User: The target is DNA gyrase inhibitor from Enterobacterales.
Target sequence: MKTSIVERPAQHWVGYRLQGPWQETVPQGFAQLKDWVARHALQGEWMAIYYGNPQVVPPQELSVETVLTVPADFALAVGEGIQHGTLAGGHYFHTCTEVQNNDFFSAWNAFFAQLQQRSDWQVDDRPCYEHYLSDGSQSGNWLLNMYIPVRPV
Starting minibinder sequence: SSSGKSLVEQMDDLVDEAEENDLSSEELKEKLAELLRQQKDLPSPLYLMVKERKGPDGSIRYDFRLSTSLDENDPFYNPDNKQNVVEERR

Co-folded model of the target and the binder:
Amino acid sequence: MKTSIVERPAQHWVGYRLQGPWQETVPQGFAQLKDWVARHALQGEWMAIYYGNPQVVPPQELSVETVLTVPADFALAVGEGIQHGTLAGGHYFHTCTEVQNNDFFSAWNAFFAQLQQRSDWQVDDRPCYEHYLSDGSQSGNWLLNMYIPVRPV
Amino acid sequence: SSSGKSLVEQMDDLVDEAEENDLSSEELKEKLAELLRQQKDLPSPLYLMVKERKGPDGSIRYDFRLSTSLDENDPFYNPDNKQNVVEERR
């Protein structure tokens, strides 16, 4: 697994924030978002933004934002529950990886273990996120970028 | 089919080969792009970026990034390190 420290710009998004177990809320959120995006003919980067530490937060209290990036000046009058937000820019620990059989758990564990071997960067108080390069919803196999927010020790 | 390696593992091996054999960033970009174009389920568009950095021993190292968009405000982006792997379809 090759990893790096990268600087990301702030990213504006539209999407849905759901509370509950991620194995339920992520597919639900993207299903709703795909329908909305198709009706509005939008293009952008597909991301899942994760809130809460699943090792200590009960699954029903976890949150996720399933989102599509939009230009900073994007303006849409909405009455359909779609939300807007901004993912903060800054330093992130990055890898590009493949996930097979929807085994995101093993991929994230390996990725965090790589960061824990470092003494120069620590986890920052911003959300971790996934940026999907392929749609593995049918196959269970995904190509994606993974990001852990970091700050200097 | 003798390869048991994933796409990303094969890309990492090409980076290691380029670093070991003093390939240029342009040669590495072309090898990575060729490998990617052999895949059937890549997004459209897909961009490959390759960047040089100095290793701790002073050697030349390479990093790569894949993306489905270009952001001129991204510090990794540079027209000279970019290659279009899959063009957008109409």

Model: All structures and binding effects here are predicted from modelled interfaces, not measured.

User: True or false: making L7→E and D71→N together in the binder weakens its binding.

Model: True, predicted binding is weaker. Binder L7, in helix 1, hydrogen-bonds through its backbone to target E98, while binder loop residue D71 only grazes target P9. The mutant cannot be placed reliably. Repulsion between the new glutamate and target E98 is plausible, but either substitution could be responsible. The starting design remains the baseline.

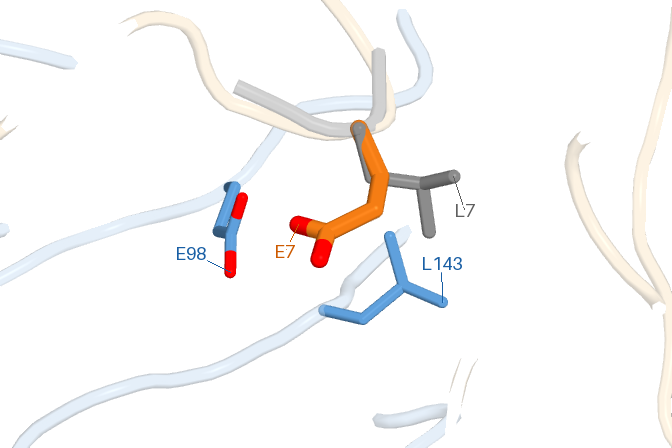
Binder L7→E near target E98 and L143, with the old side chain gray, the new one orange and target residues blue. In every panel, a dashed line is a polar contact in that particular model; the text counts only contacts that most of the models share.

User: Is the S69→E mutant a stronger or weaker binder than the baseline?

Model: Neither, it is predicted to be about on par. Binder loop residue S69 hydrogen-bonds to target E45 through backbone and side chain. Glutamate instead rests against target G44 and E45, bringing like charges together. New contacts, binder D63 with target S4 and binder F76 with target V6, may offset that cost. S69 stays.

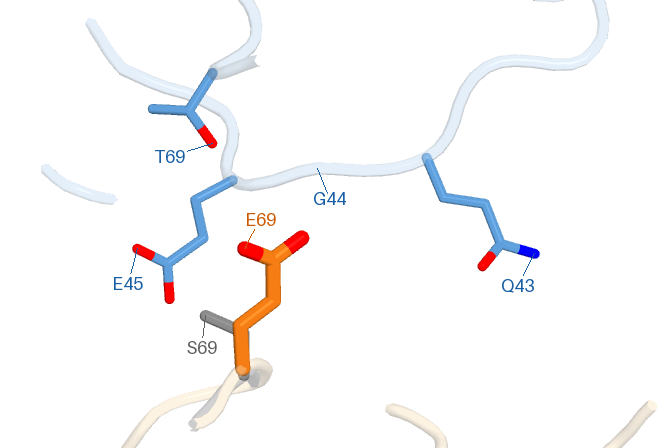
Binder S69→E beside target Q43, G44, E45 and T69.

User: Is binder L7→P tolerated without loss of affinity?

Model: No, predicted affinity drops. Leucine's backbone bonds to target E98, whereas the mutant has no dependable binding arrangement. Proline lacks an amide hydrogen and restricts backbone geometry, either of which could disrupt that bond.

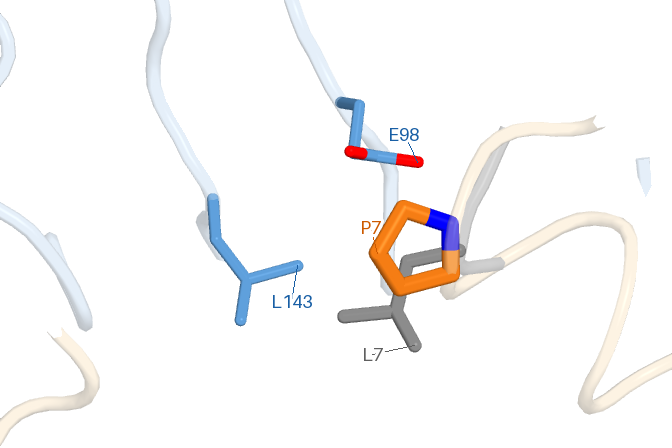
Binder L7→P overlaid on the baseline pose, with target E98 and L143.

User: Is the L7→K mutant a stronger binder than the baseline?

Model: No, it is predicted to be weaker. Lysine might seem a good partner for target E98, yet the pose with the backbone bond to that residue gives way to an uncertain placement. With glutamate, proline and lysine all appearing in poorer mutants, leucine's nonpolar side chain and ordinary backbone may both matter. L7 is kept.

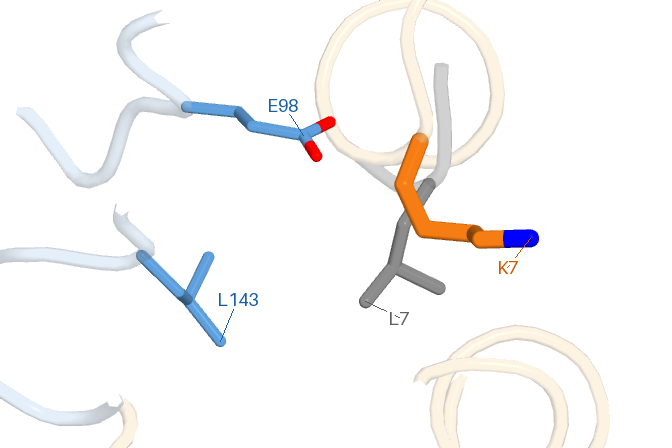
Binder L7→K next to target E98 and L143.

User: Predict the effect of binder V8→T on complex formation.

Model: Complex formation is predicted to be favoured. Binder V8, in helix 1, lies against target C96, T97 and E98, with a backbone bond to E98. Threonine still touches C96 and T97 and hydrogen-bonds to the backbone of E98, probably benefiting from a valine-like shape that carries a hydroxyl. Nearby, binder L7 gains contact with target L143, binder D12 bonds to the backbone of target K2, and binder S6 trades its hydrogen bond to target E98 for packing. This becomes the baseline.

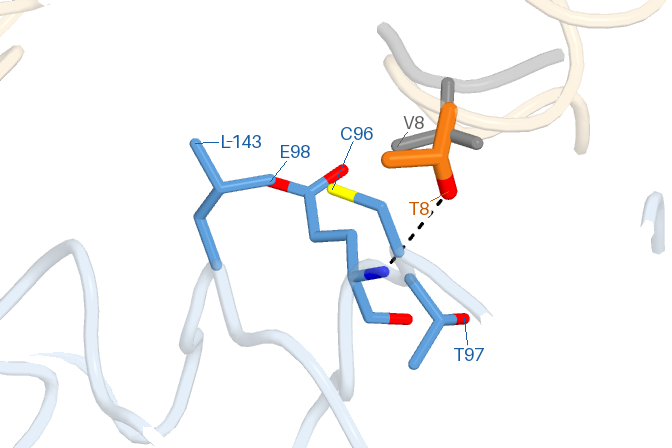
Binder V8→T among target C96, T97, E98 and L143.

User: True or false: D16→E with F64→Y makes the binder weaker.

Model: False, it is predicted to become stronger. In helix 1, binder D16 forms a salt bridge with target K2, but E16 has no lasting contact. In strand 2, binder F64 and Y64 both sit against target C96. Target K2 gains a backbone hydrogen bond from binder Y62 and a salt bridge with binder D63, although it also nears the positive binder R53. This shift toward strand 2 may explain the gain, but neither substitution can be credited alone. Both carry forward.

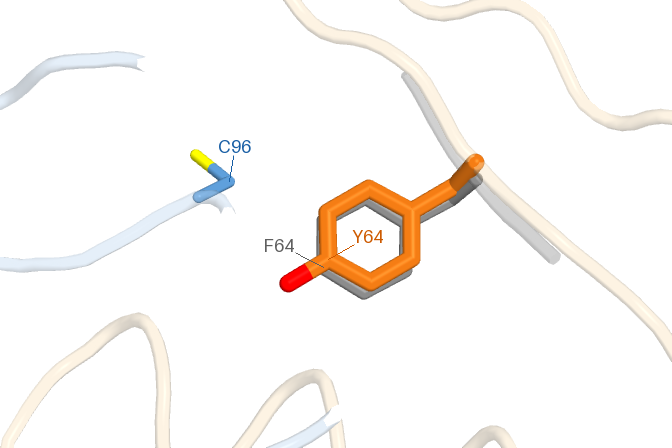
Binder F64→Y beside target C96.

User: Does the Y64→W mutant bind more strongly or more weakly than the baseline?

Model: Far more weakly, by prediction. Tryptophan still meets target C96, but the binder shifts, and its V15, T68 and D74 lose contacts with target K2, E45 and P9, respectively. The larger ring probably cannot fit without displacing the rest of the interface. Y64 stays.

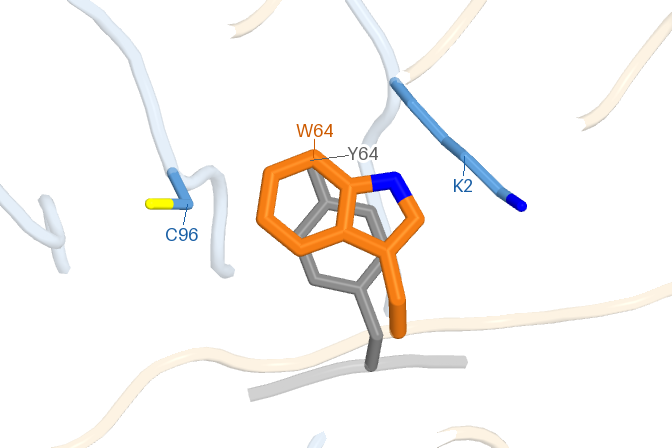
Binder Y64→W with target K2 and C96.

User: Can the binder take D74→E without losing affinity?

Model: No, a large loss is predicted. Binder loop residue D74 makes a salt bridge with target R8 and touches target P9, while the mutant finds no convincing pose. Glutamate keeps the charge but adds a methylene, suggesting that this site depends on aspartate's shorter reach.

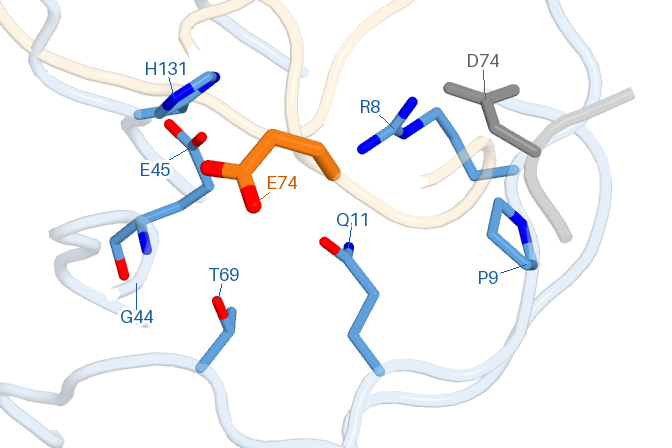
Binder D74→E overlaid on the baseline pose, with target residues including R8, P9 and H131.

User: Is the T8→H mutant a stronger binder than the baseline?

Model: No, its modelled binding is weaker. Binder T8 sits at target C96, T97 and E98. Histidine appears in a different pose, touching target W46, L133 and S134, with a hydrogen bond to W46 and a backbone-to-backbone bond with L133. The ring may be too bulky for the original site, and the new contacts apparently do not compensate.

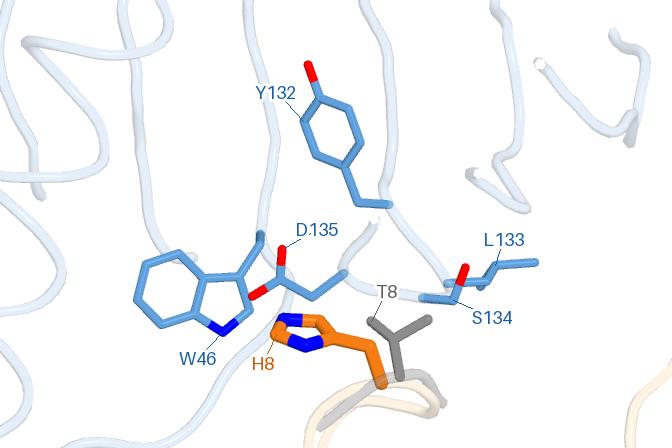
Binder T8→H, with the old binder laid onto the new pose near target W46, L133 and S134.

User: What is the predicted effect of binder T8→A on complex formation?

Model: It is predicted to be disfavoured. Alanine touches target T97 and E98 but lacks threonine's hydrogen bond and its contact with target C96. Binder L66 also loses touch with C96. Taken with valine and histidine, this suggests a site suited to a small, branched side chain that can hydrogen-bond. T8 remains.

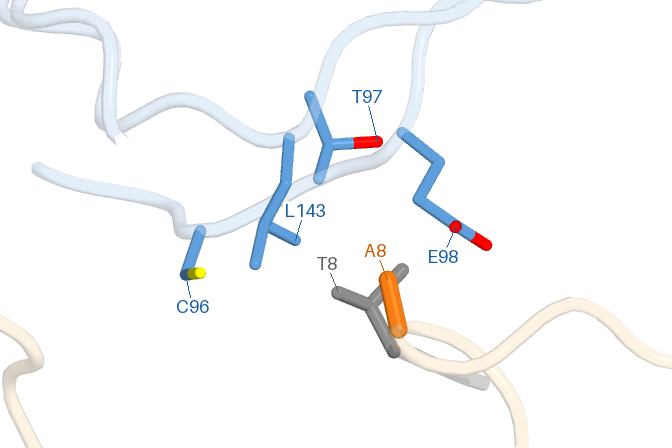
Binder T8→A among target C96, T97, E98 and L143.

User: True or false: R65→E makes the binder weaker.

Model: False, predicted binding barely shifts. Binder R65, in strand 2, lies near the similarly charged target R8, while glutamate only brushes target H94. Reversing the charge removes a possible repulsion but creates no salt bridge, which may be why nothing is gained. The baseline keeps R65.

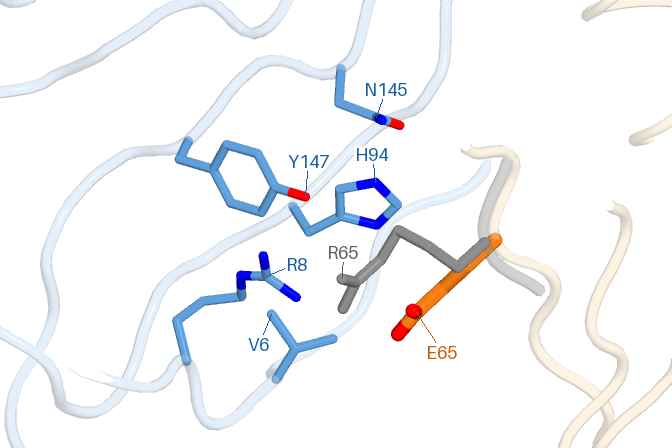
Binder R65→E near target V6, R8, H94, N145 and Y147.

User: Is the L66→M mutant a stronger or weaker binder than the baseline?

Model: It is predicted to be far stronger. Binder L66, in strand 2, contacts target C96 and L133. Methionine meets target L143 instead and preserves the backbone hydrogen bond to target N145. Binder D63 and F76 gain packing against target S4 and V6, respectively, while binder D74 loses contact with target P9. The flexible, unbranched side chain may let the strand settle more comfortably. This is the new baseline.

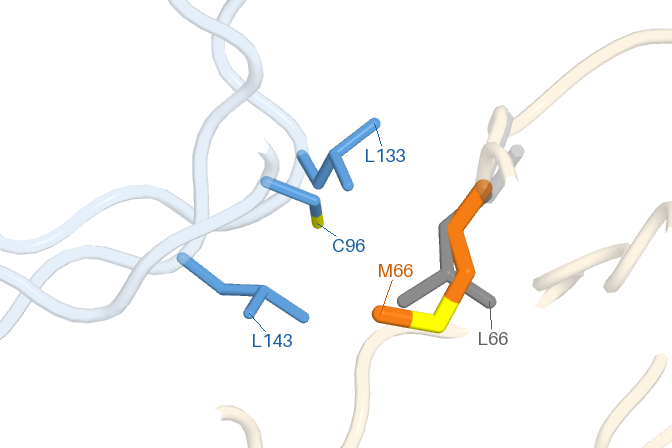
Binder L66→M with target C96, L133 and L143.

User: Is binder S1→T tolerated without loss of affinity?

Model: No, computed affinity falls. Neither serine nor threonine makes a persistent target contact from the binder's N-terminal loop, so the contacts do not explain the result. S1 is retained.

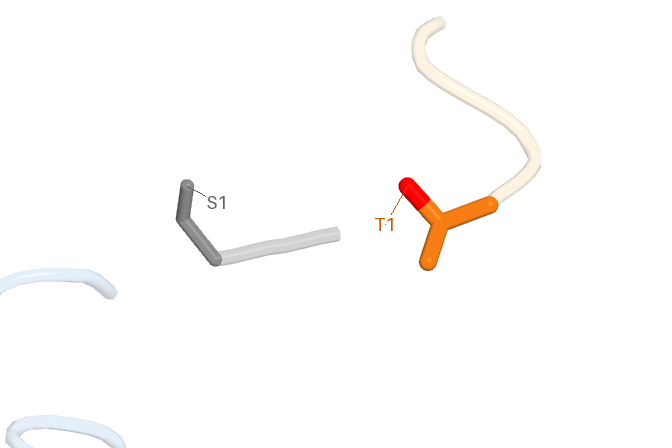
Binder S1→T, with the old binder laid onto the new pose and no target residue close enough to draw.

User: Does the E19→K mutant bind more strongly than the baseline?

Model: No, it is predicted to be much weaker. Binder E19, in helix 1, only skims target K2, yet the mutant has no reliable placement. Lysine may repel K2, since charges can act without close packing.

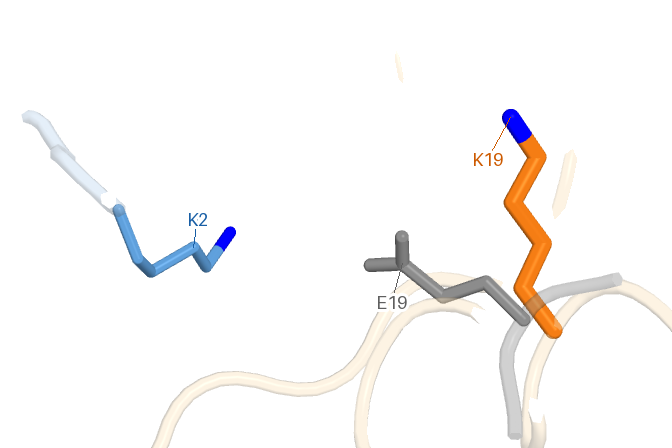
Binder E19→K overlaid on the baseline pose near target K2.

User: Predict how binder E19→K and R53→L together affect complex formation.

Model: It is predicted to be strongly disfavoured. In the baseline, binder E19 and R53, the latter in strand 1, both lie near target K2. Leucine removes a positive charge there, but again no trustworthy pose emerges. R53→L does not rescue E19→K, and its effect alone is unknown. Neither is kept.

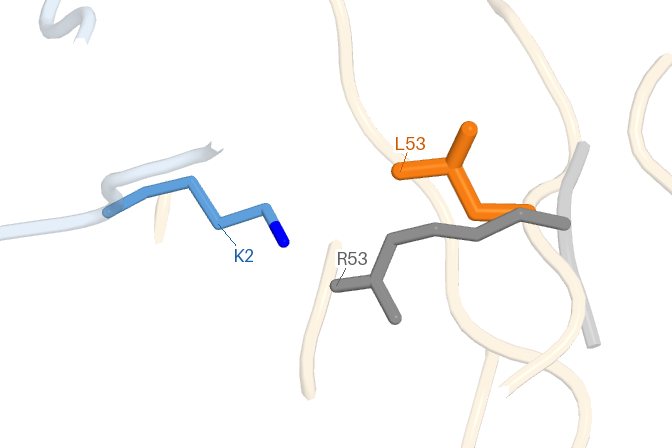
Binder R53→L overlaid on the baseline pose near target K2.

User: True or false: S69→R makes the binder weaker.

Model: False, predicted binding hardly changes. Binder S69's hydrogen bonds to target E45 give way to packing against target G44 and E45, without a salt bridge. Glutamate behaves similarly, so charge seems to matter little here. The baseline stands.

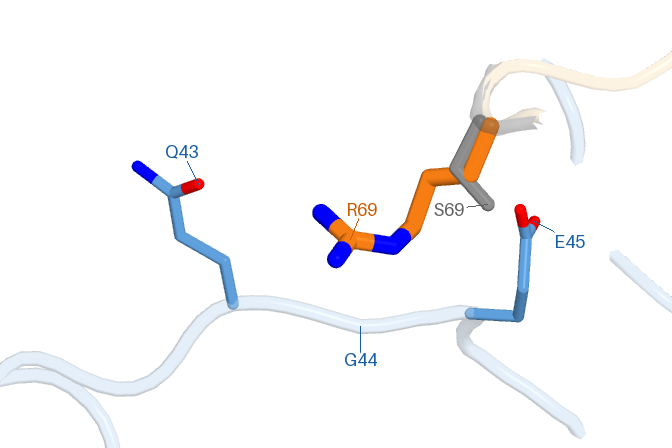
Binder S69→R beside target Q43, G44 and E45.

User: Which design is best overall, and what does this target want from a binder?

Model: The best carries V8→T, D16→E, F64→Y and L66→M. Its interface is confidently modelled, and its predicted binding is far better than the starting design's.
Final sequence: SSSGKSLTEQMDDLVEEAEENDLSSEELKEKLAELLRQQKDLPSPLYLMVKERKGPDGSIRYDYRMSTSLDENDPFYNPDNKQNVVEERR

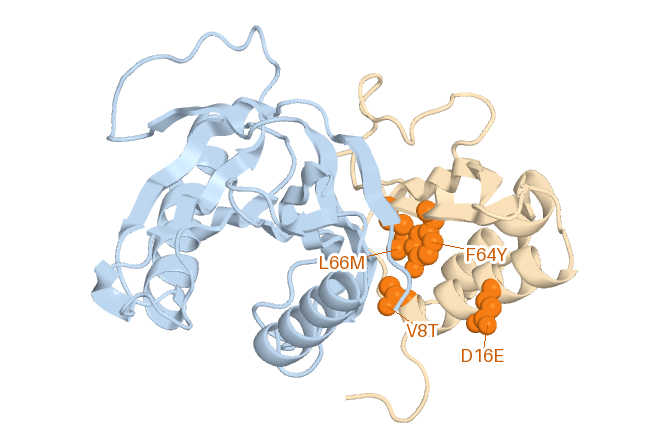
The final complex, with the target pale blue, the binder pale orange and side chains that differ from the start as orange spheres.

The predictions favour an interface built from the binder's helix 1, strand 2 and the following loop. In the helix, they prefer leucine at binder position 7, with its backbone bonded to target E98, and compact, hydroxyl-bearing threonine at 8. In the strand, they favour an aromatic ring smaller than tryptophan at 64, against target C96, and flexible methionine at 66, against target L143. Backbone bonds from binder Y62 and M66 to target K2 and N145 help hold that strand.

Acidic binder residues appear to suit the target's positive sites: D12, E19 and D63 around target K2, and the short D74 at target R8. Binder S67, T68 and S69 hydrogen-bond to target E45, though position 69 accepts either charge, as does 65. The predictions argue against charge or proline at binder position 7, alanine or histidine at 8, lysine at 19, tryptophan at 64, glutamate at 74 and, for unclear reasons, threonine at 1.